# Reshaping a minibinder against a flavodoxin-like protein

Our target is a flavodoxin-like fold domain-containing protein from Bacteroidales.

Target sequence: MVTIVFAHPWHGSFNKAILDAIIDEYDNNNVAYEVLDLHKDNFNPVFTEDELSVYNKGKVLDPLILRYQQVIKKSDKMIFIFPNWWNTMPAILKGFFDKVLLKDFAFNYEGGFNALLDIEQSLIITTSEHPSPNFKNTIENGLIGDMLKPVGIRNSVWLSCEGTSKGTDEMRESFIDLVKQAIR

Starting binder: SIKLIVEKEERDGGTVSLVARLEYKDGSSISAYVTFDDDDDNEETFERFLAFFESLADDDDDDEIEYEV

The two are predicted to dock like this:
Amino acid sequence: MVTIVFAHPWHGSFNKAILDAIIDEYDNNNVAYEVLDLHKDNFNPVFTEDELSVYNKGKVLDPLILRYQQVIKKSDKMIFIFPNWWNTMPAILKGFFDKVLLKDFAFNYEGGFNALLDIEQSLIITTSEHPSPNFKNTIENGLIGDMLKPVGIRNSVWLSCEGTSKGTDEMRESFIDLVKQAIR
Amino acid sequence: SIKLIVEKEERDGGTVSLVARLEYKDGSSISAYVTFDDDDDNEETFERFLAFFESLADDDDDDEIEYEV
């Protein structure tokens, strides 16, 4: 099963067009998937005082987070779709990493740091308006190296569309075709 | 669809990062980044992306292809 994490608030966006293309491809090929649409689900990216009070006990208070964890646990592949905002991911996606990939679910400290997830593949799909050389470091070292791999999410591929809004329809169509190639 | 760029970066710990990128005249681009090491089977994945990008570049009558090591 594939978990798709979608972090764009606007359903008219190119990020949504990317998501729709993936869904259509998977539906046509009978691939099992679940979409975690963080904005549509009203996911709260900010730790509350109550959540922090039980953090070290491995306890999750928000039923939405528990549902997300159950979906992720069934997955052998994850797809992340988000725009480049301020040379990084949107705040709501950062909150996904903060509050969903918790101790005793994604990692623990038994004889040192241990990954608890075993997800064979990940696909990172980003859109940017401007070329951003420092964004490569954010994705390759920050996200892939320091956030995904340590919890057991492996074999990351990154697809990047730059100049998304100012580019041609042909470029955007070609990017959609690239995404379709990547998910086969 | 005007300029195909292929780059290779050797990273700490022996990890290799490959990128295939198609740069358009207006400065926009699409890219695929693949990272692999000694035990990695992502090399075949990169070759698929490269073939896809090459097909796009050939169809546009733009013969400019750049390869970097």

Every structure and binding effect we discuss is computed, not measured.

## The third strand and its neighbors

In round one, we give the binder Asp26Asn and Ser29Ala, and the pair is predicted to stabilize the complex. Asp26, in a loop, only grazes the target, whereas Asn26 hydrogen-bonds with target Lys166. On the third strand, Ala29 keeps the serine's backbone hydrogen bond to target Glu162 and also rests against that residue. Binder Arg21 and Ser31 gain polar contacts with Glu162 too. Either mutation could be responsible, and both enter the running best.

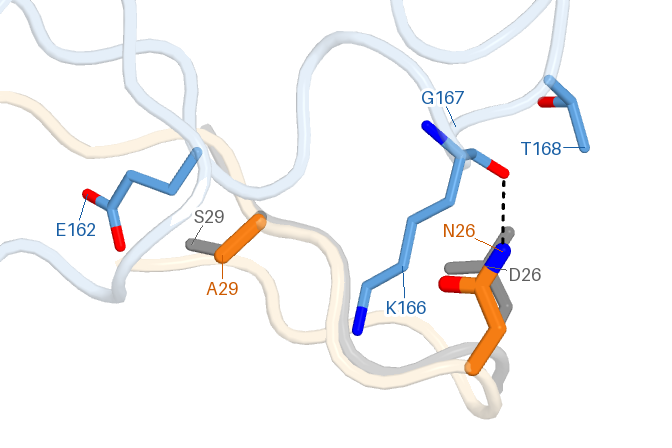
Ser29Ala and Asp26Asn beside target Glu162 and Lys166, with old side chains gray, new ones orange and target residues blue. These views use one predicted model apiece and draw its polar contacts as dashes; the text counts only contacts that most of the models share.

Round two tries Ser28Lys, Ala29Asp, Ser31Tyr and Phe53His, which are predicted to destabilize the complex greatly. The original residues meet target Gly163, Glu162, Ser160 and Leu178, but the variant cannot be placed reliably, so we have no new contacts to read. We can only suspect repulsion, with an aspartate near Glu162 and a lysine near target Lys166.

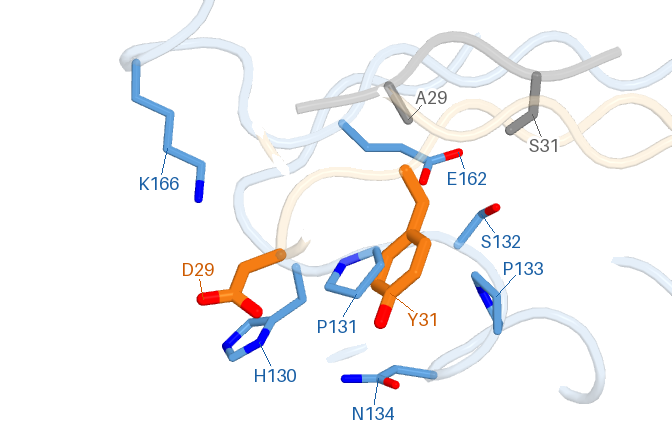
Ser31Tyr and Ala29Asp, overlaid on the earlier design's pose, near target Ser132, Glu162 and Lys166.

Next come Arg21Val, Ser28Tyr, Phe52Val and Leu56Asn. The prediction is a strongly destabilized complex. Tyr28 reaches more of the target than serine does, and Asn56 gains a hydrogen bond to target Ser174. But Val21, on the second strand, gives up the salt bridge to target Glu162, and Val52, on the helix, meets the same neighbors with a much smaller side chain. Those losses may outweigh the gains.

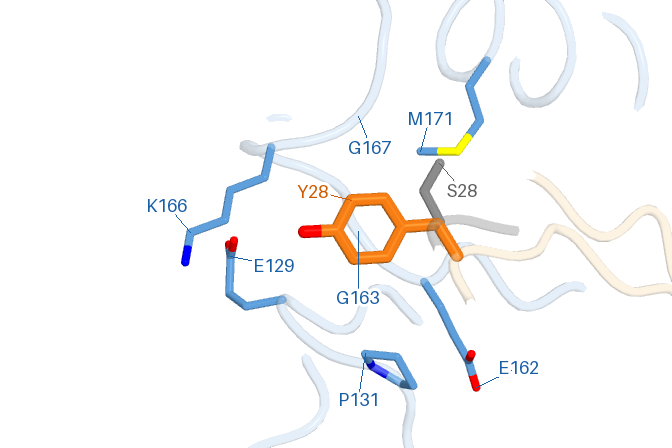
Ser28Tyr among target Pro131, Glu162, Gly163 and Lys166.

What about Ser28Arg with Ser31Leu? Round four is predicted to destabilize the complex severely. Arg28 extends beyond target Gly163 to Met171 and Lys166, bringing positive charges together. Leu31 keeps its backbone pairing but trades a hydrogen bond with target Glu162 for contact with Trp158 and Ser160. Binder Tyr24 also loses its hold on Met171. Repulsion or crowding could explain the result.

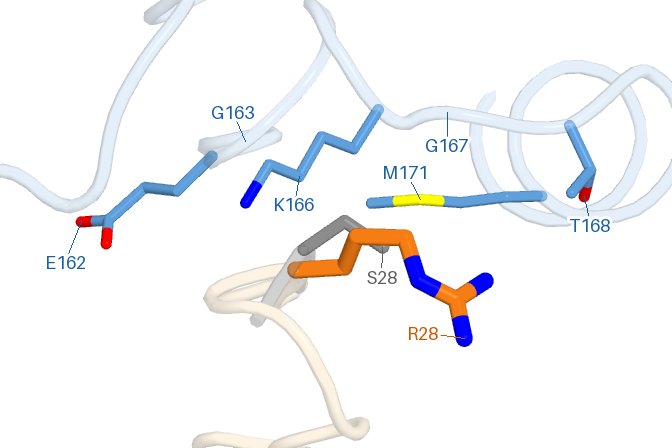
Ser28Arg near target Gly163, Lys166 and Met171.

## Across the binder's sheet

Round five makes Glu9Ala and Tyr24Ala, and a large destabilization is predicted. On the first strand, Glu9 forms a salt bridge with target Lys136; on the second, Tyr24 lies against target Met171. Alanine has neither the charge nor the reach to replace them. Probably at least one contact matters, though we cannot say which.

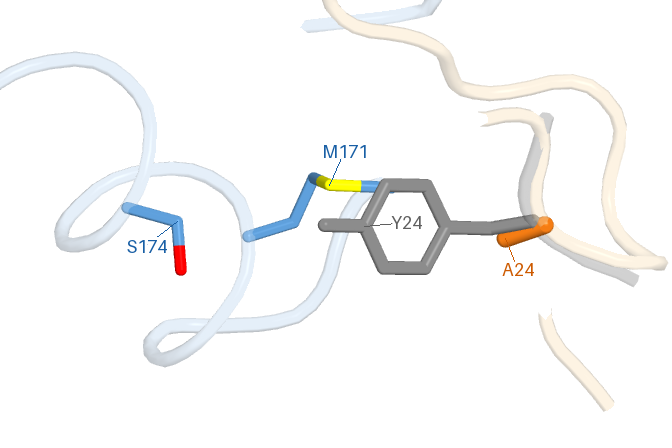
Tyr24Ala beside target Met171 and Ser174.

Ala32Val and Tyr33Trp, our sixth round, are predicted to destabilize the complex. Both enlarge the third strand's side chains: Val32 settles against target Leu159, and Trp33 reaches Glu140. However, the tyrosine's hydrogen bond to target Ser132 goes, and binder Phe49 loses Leu159. Perhaps the valine merely displaces an existing partner.

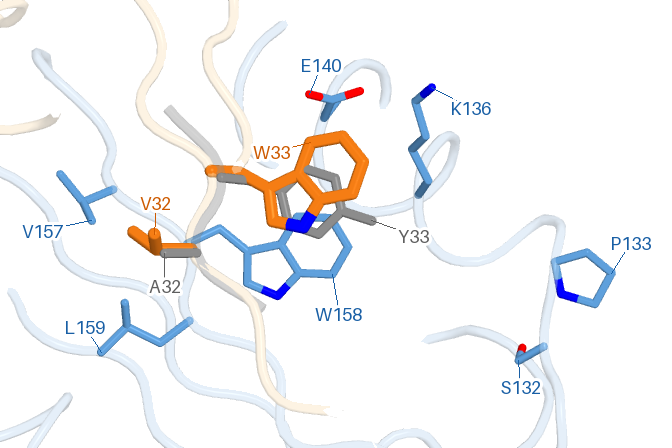
Tyr33Trp and Ala32Val with target Lys136, Glu140, Trp158 and Leu159.

Round seven combines Lys8Arg, Arg11Leu, Asp12Arg and Arg48Pro. Together they are predicted to stabilize the complex. On the first strand, Leu11 gives up arginine's salt bridge to target Glu140 but still touches that residue, and it removes a positive charge near target Lys136. Where Asp12 has no lasting partner, Arg12 forms a salt bridge with target Asp146 and hydrogen-bonds to the backbone of Asn141.

Position 8 stays out of steady contact, and Pro48 loses a hydrogen bond to target Gln181. Better placement of charge is a plausible reading, although no mutation is tested alone. We carry all four forward in the running best.

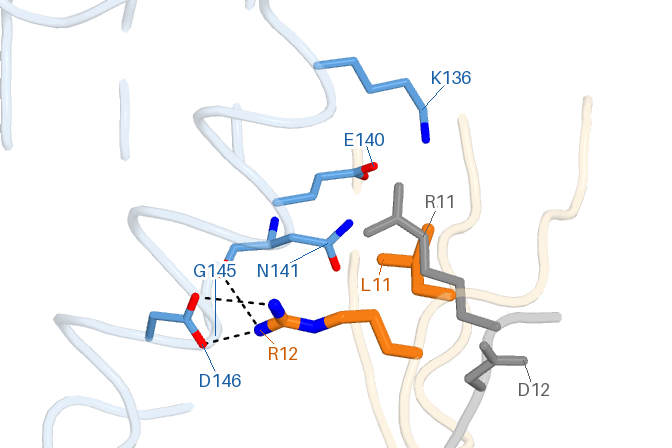
Arg11Leu and Asp12Arg facing target Lys136, Glu140, Asn141 and Asp146.

In round eight, Thr15Asp and Glu68Arg are predicted to destabilize the complex. Neither original residue holds the target steadily, nor does Arg68. Asp15, on the second strand, gains a salt bridge to target Lys149, yet binder Asn42 lets go of target Asn155 and Ser156, and Phe49 loses target Leu159. A new charge pair apparently need not repay losses elsewhere.

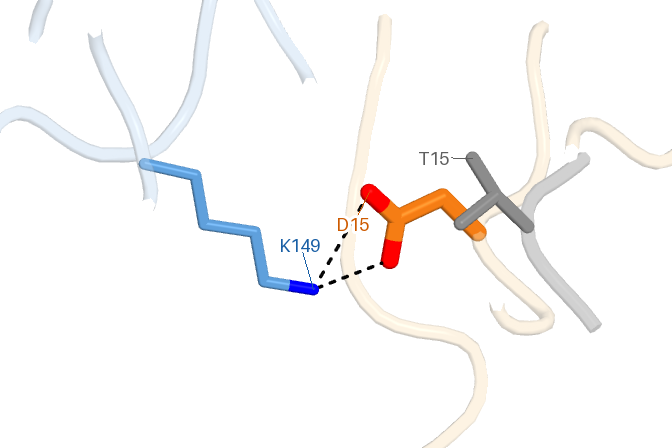
Thr15Asp next to target Lys149.

## The helix, the loops and the adjoining strands

Round nine brings Val34Leu, Asp40Gln, Pro48Ser and Phe49Leu, a set predicted to destabilize the complex. The first three turn glancing encounters with target Val157, Asn155 and Gln181 into firmer contacts. On the helix, though, Phe49 spans target Val157, Leu159, Leu178 and Ala182, while Leu49 reaches only Gln181 and Ala182. The aromatic ring seems to fill this hydrophobic patch better.

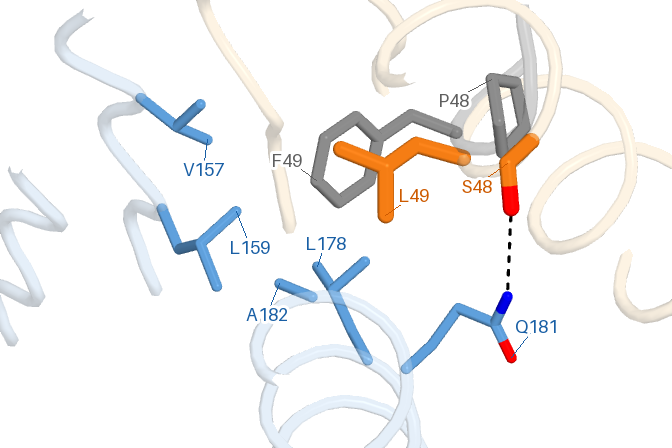
Phe49Leu and Pro48Ser with target Val157, Leu159, Leu178, Gln181 and Ala182.

For round ten, take Arg12Ile, Ser17Val, Ser28Val and Ser31Asp. Here too the prediction is destabilization. Ile12 loses the salt bridge to target Asp146, Val17 loses the hydrogen bond to Glu140, and Asp31 puts a negative charge beside target Glu162. Val28 touches more of the target than serine, but that seems too little compensation.

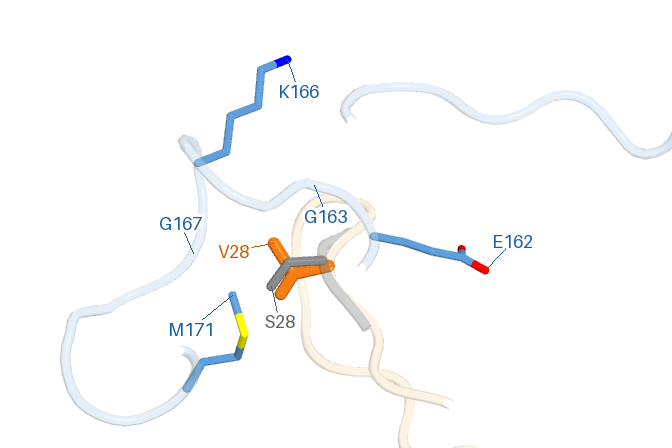
Ser28Val against target Gly163, Lys166, Gly167 and Met171.

Now consider Asn26Ser, Thr35Ile, Asp40Leu and Pro48Leu, which are predicted to destabilize the complex. Ile35 exchanges threonine's contact with target Glu140 for Ile144 and Ser156, adding a backbone hydrogen bond to the latter. Neither leucine gains a foothold. The cost may lie with Ser26, which drops the bonds to target Lys166, and with binder Asn42, which again loses its partners.

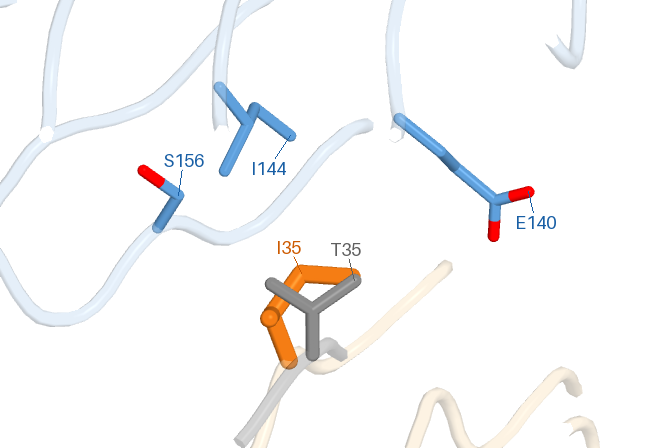
Thr35Ile near target Glu140, Ile144 and Ser156.

Round twelve pairs Arg21His with Ser28Val, and the complex is predicted to be destabilized. Val28 again broadens its contacts, but binder Asn26 loses its bonds to target Lys166. Histidine, shorter than arginine and usually neutral, does not keep the salt bridge to target Glu162. As in round three, losing that bridge accompanies a setback, which suggests it is useful.

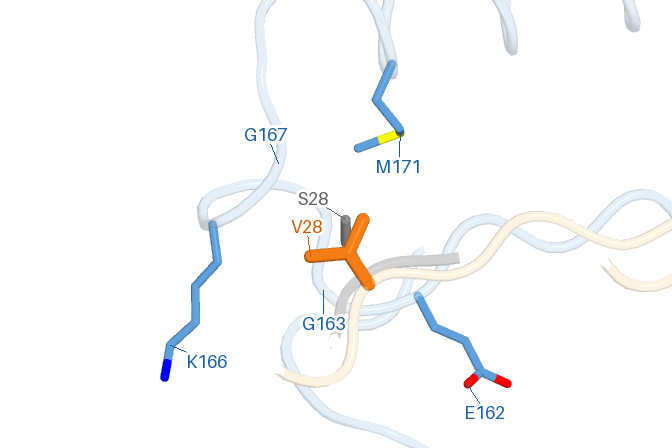
Ser28Val with target Glu162, Gly163, Lys166 and Met171.

## Along the target helix from Met171 to Gln181

In round thirteen, Ser28Phe and Tyr33Trp leave predicted stability about the same. The ring at 28 reaches target Cys161, Met171 and Arg172, among others, and Trp33 adds Glu140 to the tyrosine's contacts. Meanwhile binder Ile30 loses target Met171 and Ser174, so gains and losses may cancel. We keep the running best.

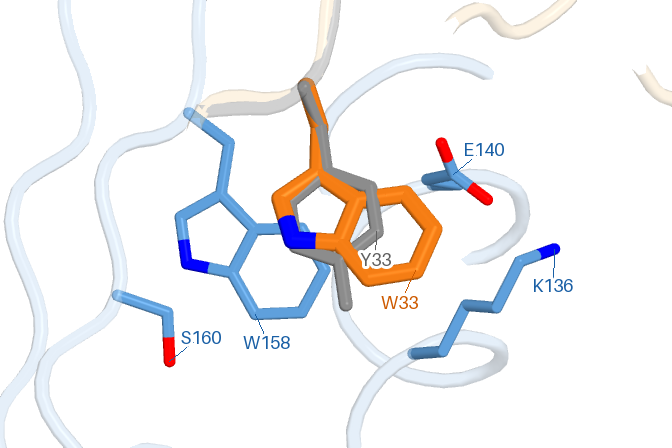
Tyr33Trp beside target Lys136, Glu140 and Trp158.

Leu11Glu and Phe52Leu make up round fourteen, and they are predicted to destabilize the complex sharply. Glu11 replaces leucine's contact with target Glu140 by an encounter between like charges, and binder Ser17 loses its bond there. Phe52 covers target Asp177, Leu178 and Gln181, whereas Leu52 retains only Leu178. Repulsion and reduced coverage could both contribute.

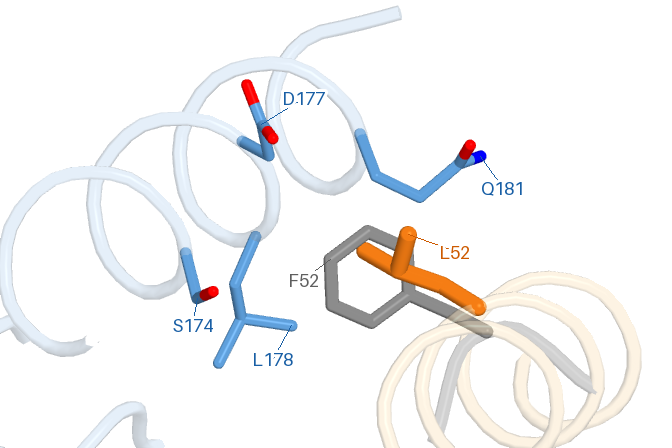
Phe52Leu facing target Asp177, Leu178 and Gln181.

With Ser28Tyr and Asp40Gly in round fifteen, predicted stability is essentially unchanged. Gly40 sheds only a faint contact with target Asn155. Tyr28 leaves serine's partner, target Gly163, to lie against Met171 and hydrogen-bond to its backbone, but binder Ile30 again loses Met171 and Ser174. A ring here appears to compete with its neighbor, and neither mutation is kept.

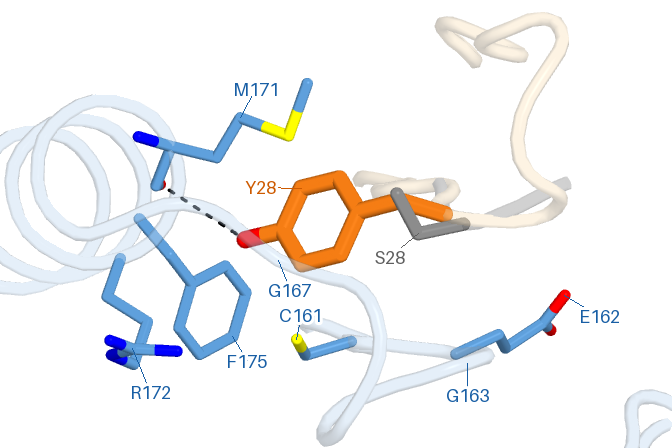
Ser28Tyr among target Cys161, Gly167 and Met171.

## The whole interface

Our best design comes from round seven and carries Lys8Arg, Arg11Leu, Asp12Arg, Asp26Asn, Ser29Ala and Arg48Pro. Its complex is predicted to be far more stable than the starting one, and its modelled interface is a confident one.

Final binder: SIKLIVEREELRGGTVSLVARLEYKNGSAISAYVTFDDDDDNEETFEPFLAFFESLADDDDDDEIEYEV

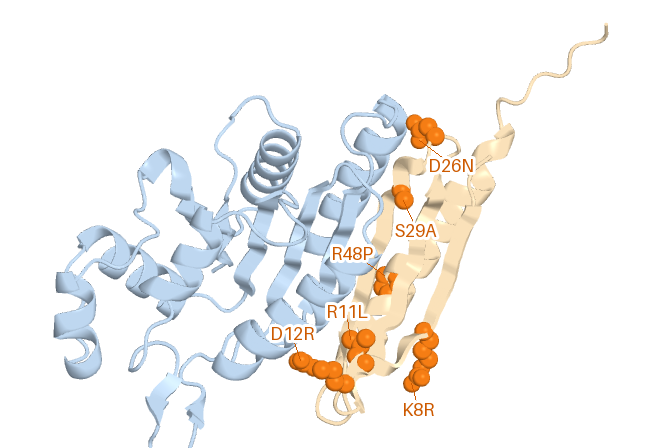
The final complex, with the target pale blue, the binder pale orange and side chains that differ from the start as orange spheres.

So what does this target want? Mutations always come in groups here, so advice on single positions is inference. The predictions favor a binder strand whose backbone at 29, 31 and 33 pairs with target Glu162, Ser160 and Trp158, with small side chains at 29 and 31. Beside it, they favor hydrophobic cover: Tyr24 and Ile30 against target Met171, and aromatic rings at 49 and 52 around target Leu178.

Around that core, they favor matched polar partners: binder Glu9 for target Lys136, Arg12 for Asp146, Ser17 for Glu140, Arg21 for Glu162 and Asn26 for Lys166, with an uncharged residue at 11.

They disfavor shrinking those aromatic rings, placing acids at binder positions 11, 29 or 31, and putting a positive charge at 28. Serine is enough at 28, where larger side chains add contacts but never appear in a design with a predicted gain.